# Side-chain swaps in a minibinder against a molybdopterin-dependent oxidoreductase

The target was a molybdopterin-dependent oxidoreductase from Caulobacterales, possibly a single domain of the full protein. Its site combined hydrophobic strand residues with loops rich in charged side chains.

Target sequence: MRPLLALAATLLLATAAQAQDLKVIVAGRDSVTLSPKDLAALPRAKATIQVKGASVVYEGARLDAVLAQAGVVHGERLMGRYLNQVVVARAQDGFFSVLSLAETDPVYRANPVVVADTVNGHKLDDREGPYRLVVDGDLRPSRAPRQLVSIEVKPAF

Starting sequence of the 89-residue minibinder: MTPLQKALKIYFDRVMAAETDKEKEAVIQEAVDFMKEVAKAHGKTMNQNDALQLKHEMEDLIFNVKGVSREQLFLGFADIGEDMLEALH

The two are predicted to dock like this:
């Protein structure tokens, strides 16, 4: 007779976050919703940030390509009055951060901004995912919103 | 160690001792709530965006940083808390 009792241990394993749509809001235009398939079809890049001096590598769709899908001005036309535009990235939990539009564009910066779905070679889990906005070369993770739900492009003033 | 660093070490040690990621996240939230009280004691306010930023930075350190010593992780954890307090108005 075996005395072993089956102990029901509740273990919560970290799993890949469920894929979600991303909303792109452009002032004066209808918003665009990008599905996971839409995002997967876009050009990808890596973005490395520092967390207290340690490198953390993200990968995902280039933000300039994401914004282009929504008709956002880019490339050589991104000048003059368009330099007044900002990108507001909002997380599911209410966190947000702000970038200039120009800093997202390869005409102005070689370092990409990405809508990341991968960290250190692994899909983002529930803590960060399904998407995180990451600026390559940032020396702090502070402006990289996780659980990204929307990106809004609008004039600063 | 300052009183703040001593308090943050208690939270850090509890994070490192926790068995699951969910338990680690809960202790980090307790540390964030503690830092709200510290800010208040210094005549400062942590708004929702500040609190979320603090939580996210501590979690980025604990869950995504690899190849560093426990002492280096603690110094990072304490620095994150201290930097937030200094940055508040």
């Amino acid at each position: 007779m075996r005395p072993l009792l089956a102990l029901a241990a509740t273990l919560l394993l970290a799993t890949a976050a469920q894929a979600q749509d991303l909303k792109v809001i452009v002032a004066g235009r209808d918003s665009v919703t990008l599905s996971p398939k839409d995002l997967a079809a876009l050009p990808r890049a890596k973005a490395t940030i520092q967390v207290k001096g340690a490198s953390v590598v993200y990968e995902g769709a280039r933000l300039d390509a994401v914004l282009a899908q929504a008709g956002v001005v880019h490339g050589e036309r991104l000048m003059g009055r368009y330099l007044n535009q900002v990108v507001v990235a909002r997380a599911q939990d209410g966190f947000f951060s702000v970038l200039s539009l120009a800093e997202t564009d390869p005409v102005y910066r070689a370092n990409p901004v990405v809508v990341a779905d991968t960290v250190n070679g692994h899909k983002l889990d529930d803590r960060e995912g399904p998407y995180r906005l990451v600026v390559d070369g940032d020396l702090r993770p502070s402006r990289a919103p996780r659980q990204l739900v929307s990106i809004e492009v609008k004039p600063a003033f | 160690m300052t009183p703040l660093q001593k308090a943050l070490k208690i939270y850090f040690d509890r994070v490192m001792a926790a068995e699951t990621d969910k338990e680690k996240e809960a202790v980090i939230q307790e540390a964030v709530d503690f830092m709200k009280e510290v800010a208040k004691a210094h005549g400062k306010t942590m708004n929702q965006n500040d609190a979320l930023q603090l939580k996210h930075e501590m979690e980025d350190l604990i869950f995504n940083v690899k190849g560093v010593s426990r002492e280096q992780l603690f110094l990072g954890f304490a620095d994150i808390g201290e930097d937030m307090l200094e940055a508040l108005h």

The binder's third helix lay across the site, while its second helix reached target Arg127 and its fourth met target Lys52. All structures were modelled, and every statement about binding is a prediction drawn from those models rather than a measurement.

## Glu57Leu + Phe63Tyr

This mutant was expected to be a much weaker binder than the starting design. In the third helix, Leu57 rested against target Pro141 but could not reproduce the glutamate's hydrogen bond to target Ser142. Binder Tyr63 kept the contact with target Arg127, making the lost polar bond a plausible cost.

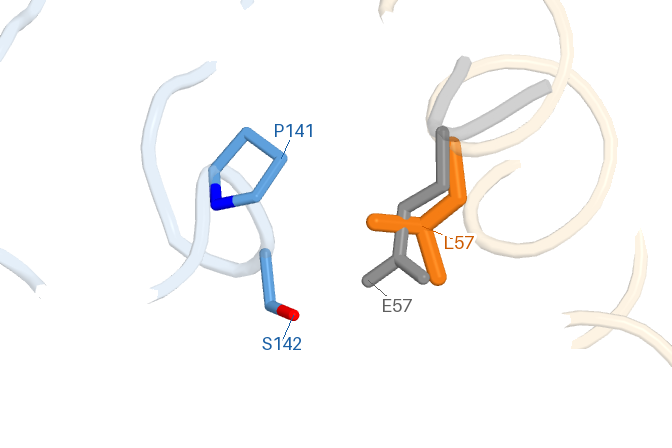
Glu57Leu near target Pro141 and Ser142, with the old side chain gray, the new one orange and target residues blue. Only one of the repeated predictions is pictured each time, with dashes for its possible hydrogen bonds; some don't hold up in repeat predictions, and the text doesn't count them.

## Glu59Arg + Gly76Gln

A much weaker binder was expected from these swaps. Binder Glu59 had formed a salt bridge with target Arg146 and leaned on Arg127, whereas Gly76, in the fourth helix, had only grazed target Lys52. The mutant could not be placed reliably, although an added positive charge would plausibly repel both arginines.

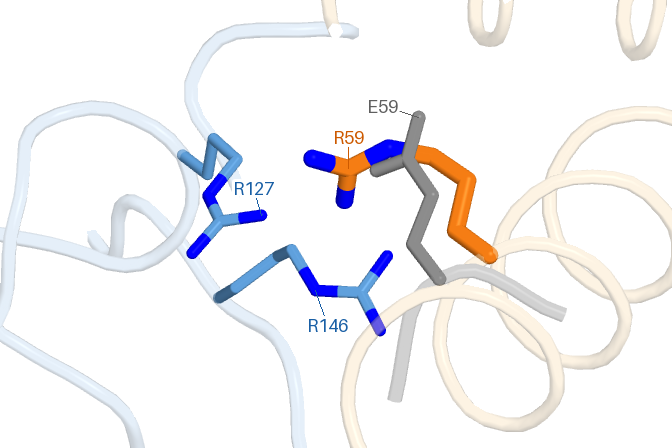
Glu59Arg beside target Arg127 and Arg146.

## Asp21Glu + Phe63Pro

The prediction here was for a much weaker binder. Position 21, in the second helix, remained marginal to target Arg127, while Pro63 largely gave up the ring's packing against it. Binder Asp60 gained a salt bridge to that arginine, but both Asp60 and Leu61 lost contact with target Val51, perhaps because proline distorted the third helix.

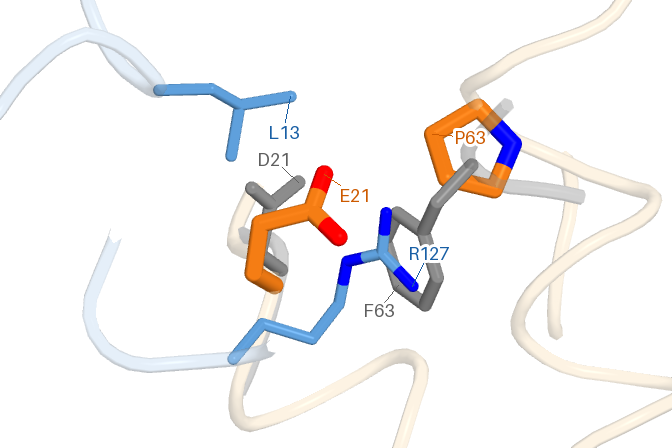
Asp21Glu + Phe63Pro with target Leu13 and Arg127, the old binder superimposed on the new pose.

## His56Ile + Asp60Trp

Together, these third-helix swaps were expected to give a much weaker binder. Binder His56 had hydrogen-bonded to target Asp93, and binder Asp60 had paired with target Arg132. No dependable pose emerged, but neither replacement offered the same polar chemistry, and tryptophan may have been too bulky.

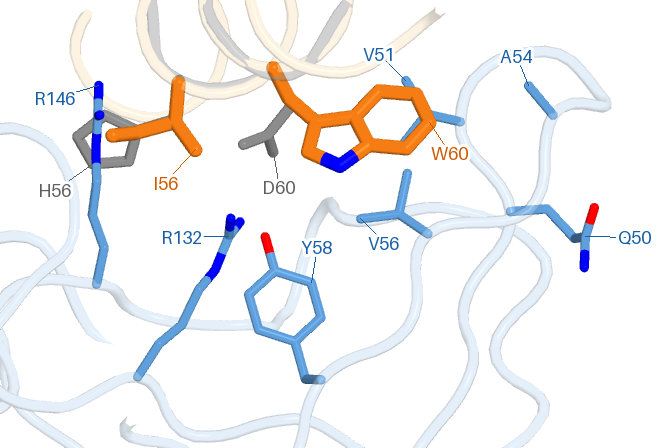
His56Ile + Asp60Trp superimposed on the parent pose, near target Val51, Tyr58, Arg132 and Arg146.

## Val68Tyr + Gly76Asn

This mutant was expected to be a stronger binder and became the parent sequence. Val68, in the loop after the third helix, had made no consistent contact; tyrosine hydrogen-bonded to the backbone of target Lys52 and Ala54 and packed against Ala54. Binder Asn76 also rested on target Lys52, which glycine had scarcely reached. Either swap may have helped by extending the interface, although binder Leu61 lost contact with target Val51.

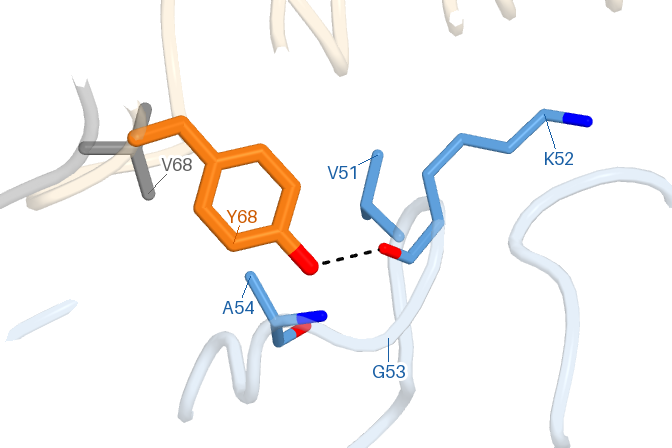
Val68Tyr alongside target Val51, Lys52, Gly53 and Ala54.

## Val65Pro + Ile80Arg

Relative to the new parent sequence, a much weaker binder was expected. The binder's loop residue Val65 had covered target Val51 and Ala54, and Ile80, in the fourth helix, had lain against target Lys52. The mutant's placement was uncertain; proline may have reshaped the loop, or arginine may have repelled the lysine.

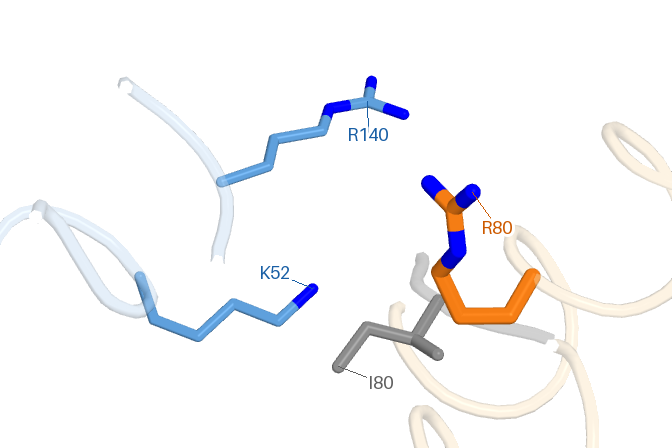
Ile80Arg near target Lys52 and Arg140.

## Glu57Asp + Asp60Ile

These swaps were expected to yield a weaker binder. The binder's shorter Asp57 still hydrogen-bonded to target Ser142 but lacked the salt bridge to Arg140 seen in this parent. Binder Ile60 added packing against target Tyr58 while surrendering salt bridges to Arg132 and Arg146. The extra packing apparently did not repay the lost charge pairing.

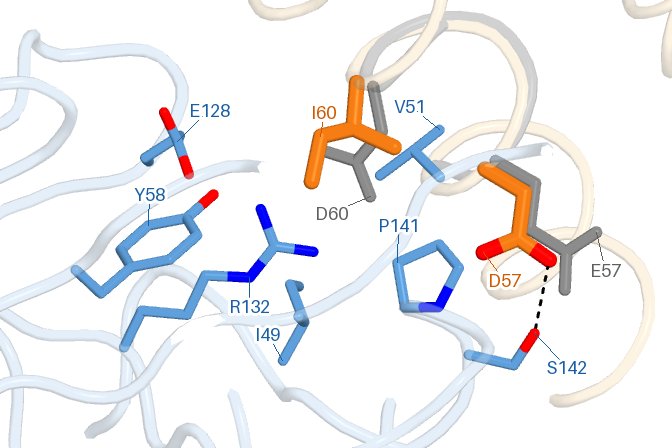
Glu57Asp + Asp60Ile among target Val51, Tyr58, Arg132, Pro141 and Ser142.

## Leu52Asn + Glu59Lys

A much weaker binder was predicted for this pair. Leu52, in the binder's third helix, had sat against target Asp93, Gly94 and Phe95, and binder Glu59 had paired with target Arg146. Without a trustworthy pose, poorer hydrophobic packing and charge repulsion remained only plausible explanations.

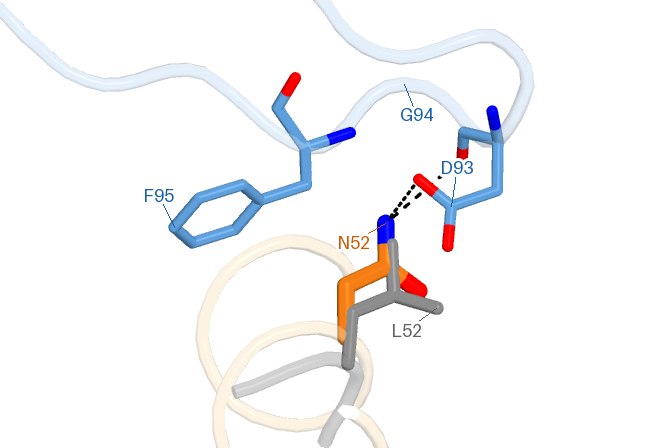
Leu52Asn beside target Asp93, Gly94 and Phe95.

## Glu59Ala + Asn64Tyr

The resulting mutant was expected to be a weaker binder. Binder Ala59 lost the salt bridge to target Arg146 and hardly reached Arg127. Binder Tyr64 kept hydrogen bonds to target Arg127 and Glu128 and reached Val119, but lost asparagine's bond to target Tyr58. Binder Tyr68 also let go of target Ala54, and new salt bridges elsewhere apparently did not compensate.

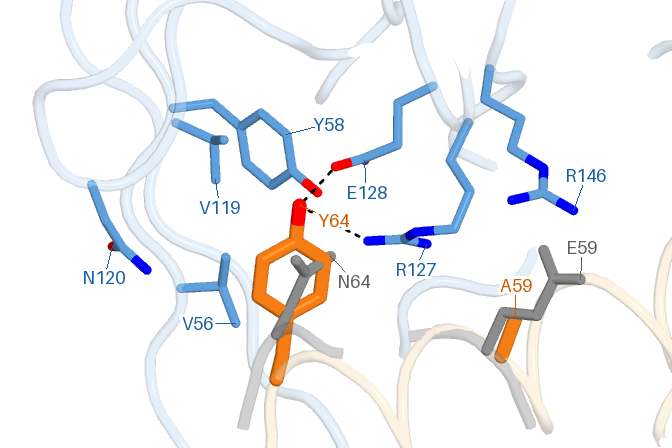
Glu59Ala + Asn64Tyr with target Tyr58, Val119, Arg127, Glu128 and Arg146.

## Asn64Leu + Asp83Glu

A much stronger binder was expected from these swaps, and both entered the parent sequence. At the end of the third helix, Leu64 gave up hydrogen bonds to target Tyr58, Arg127 and Glu128, while packing against target Val56 and Glu128. In the fourth helix, Glu83 preserved the salt bridge to target Lys52. Leucine may have suited this partly hydrophobic surface by avoiding the cost of burying an amide, though its contribution could not be separated from that of the longer acid.

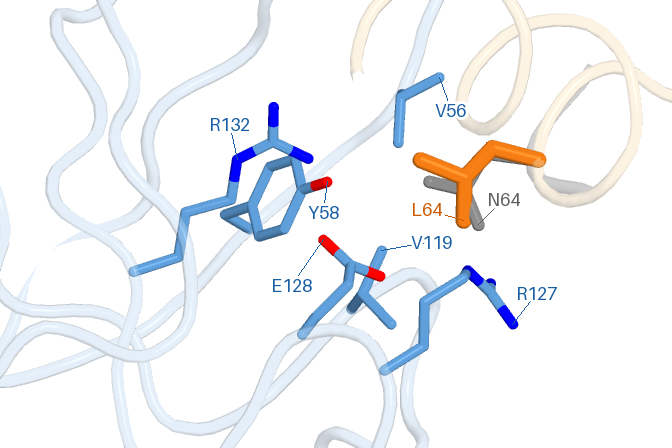
Asn64Leu among target Val56, Tyr58, Val119, Arg127 and Glu128.

## Leu52Arg + Phe63Lys

Against the updated parent sequence, this mutant was expected to be a much weaker binder. Binder Arg52 retained leucine's contacts and added a hydrogen bond to the backbone of target Asp93. Binder Lys63 exchanged packing against target Arg127 for a salt bridge to Asp125. These gains may have been outweighed by poorer packing, since binder Asp60 and Leu64 also parted from target Val51 and Glu128, respectively.

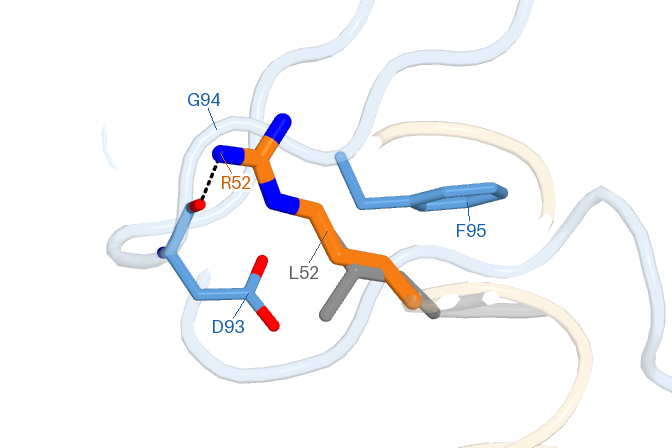
Leu52Arg against target Asp93, Gly94 and Phe95.

## Leu61Ile + Leu64Val

These conservative swaps were expected to produce a weaker binder. In the third helix, Ile61 still touched target Lys52, while Val64 kept target Val56 but no longer reached Glu128. Shorter reach or the lower helix propensity of β-branched residues could have been responsible, despite new salt bridges elsewhere.

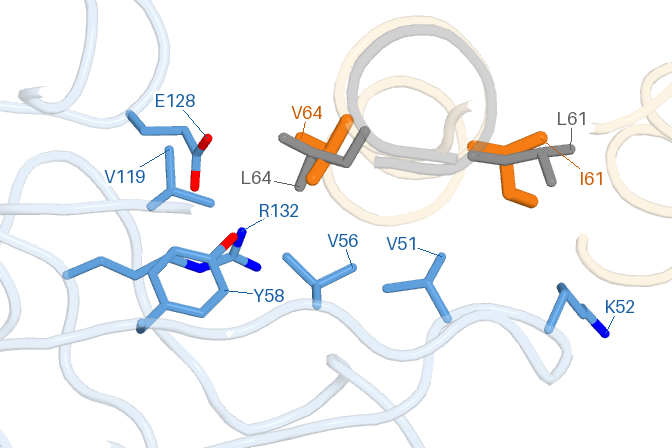
Leu61Ile + Leu64Val near target Val51, Lys52, Val56 and Glu128.

## His56Tyr + Ile80Ala

The expectation for this mutant was a weaker binder. Binder Tyr56 reproduced histidine's hydrogen bond to target Asp93 and its packing against Phe95 and Arg146, whereas binder Ala80 only brushed target Lys52. Lost packing at the lysine offered one explanation, although the larger ring could also have contributed.

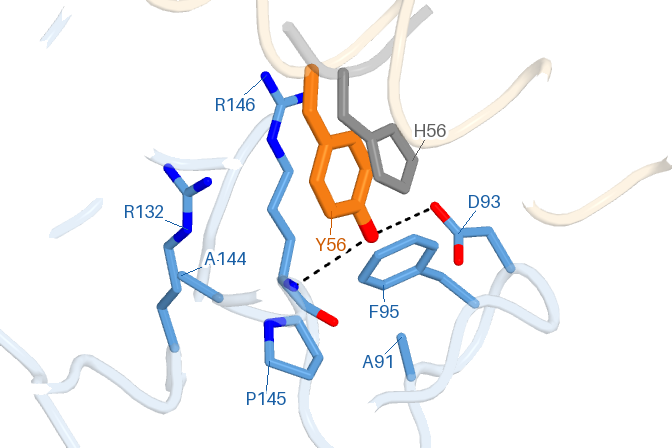
His56Tyr beside target Asp93, Phe95 and Arg146.

## Glu57Lys + Leu64Ala

This combination was expected to be a much weaker binder. Binder Lys57 lost the hydrogen bond to target Ser142 and brought positive charge near Arg140. Binder Ala64 kept target Val56 and hydrogen-bonded through its backbone to target Asn120, but lost Glu128. Binder Asn49 also disengaged from target Phe95 and Phe96, suggesting a disturbance along the helix.

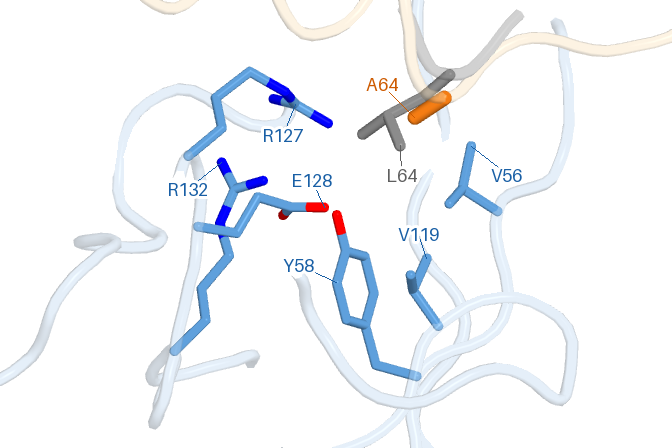
Leu64Ala near target Val56, Tyr58, Val119 and Glu128.

## His56Leu + Asp60Gln

Modelling pointed to a much weaker binder. Binder Leu56 touched target Pro141 and Arg146 but lost the bond to Asp93 and the contact with Phe95. Binder Gln60 offered a hydrogen bond to target Arg132 in place of salt bridges to Arg132 and Arg146. Removing the acid from beside target Glu128 apparently did not offset these losses.

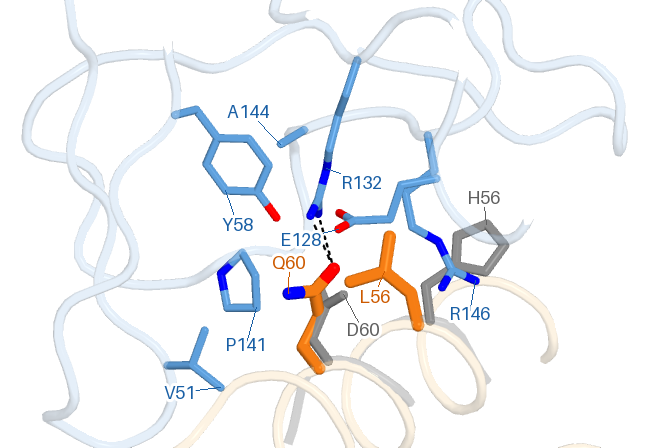
His56Leu + Asp60Gln among target Val51, Glu128, Arg132, Pro141 and Arg146.

## Asp60Leu + Leu61Asp

Exchanging these neighbours was expected to give a much weaker binder. Binder Leu60 still touched target Val51 but could not pair with Arg132 or Arg146, while binder Asp61 replaced packing against target Lys52 with a salt bridge. Binder Leu64 and Val65 also lost hydrophobic contacts. As composition was unchanged, the placement of charge and hydrophobic bulk appeared to matter.

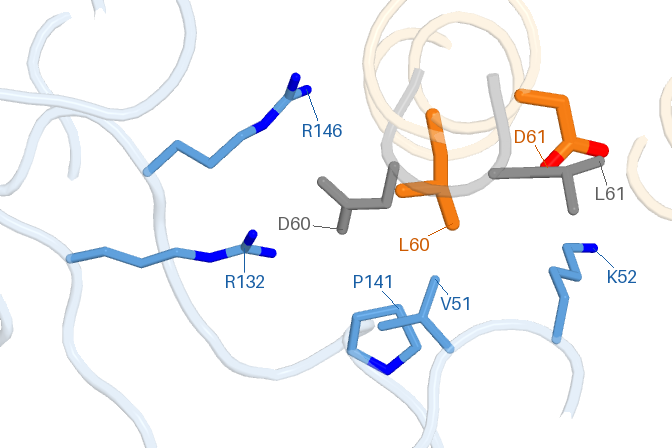
Asp60Leu + Leu61Asp with target Val51, Lys52, Arg132 and Arg146.

## Val68Tyr + Gly76Asn + Asn64Leu + Asp83Glu

The best design carried these four swaps. Its interface was modelled with confidence, and it was expected to be a much stronger binder than the starting design.

Final sequence: MTPLQKALKIYFDRVMAAETDKEKEAVIQEAVDFMKEVAKAHGKTMNQNDALQLKHEMEDLIFLVKGYSREQLFLNFADIGEEMLEALH

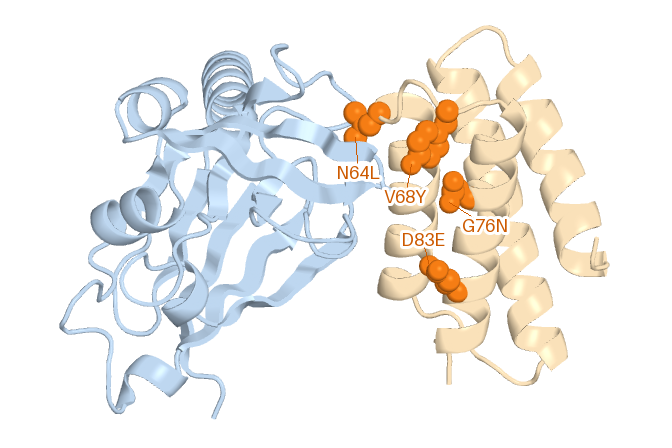
The final complex, with the target pale blue, the binder pale orange and the swapped side chains as orange spheres.

Because swaps always came in pairs, preferences at single positions remained inferences. The predictions favored an acidic face on the binder's third helix, with Glu57 bonding to target Ser142, Glu59 pairing with target Arg146, and Asp60 with target Arg132 and Arg146. Beside it, binder Asn49, Leu52 and His56 covered target Asp93 to Phe96, and binder Phe63 lay against target Arg127. At position 64, the favored design carried leucine, which reached both target Val56 and Glu128.

Around target Val51 to Ala54, the predictions favored hydrophobic packing from binder Leu61, Val65 and Ile80, a hydrogen-bonding tyrosine at 68, asparagine at 76, and acids at 79 and 83 to pair with target Lys52. They disfavored mutants that added positive charge facing this basic site, removed the central acids, shortened Leu64 or Ile80, or placed proline in or just after the third helix.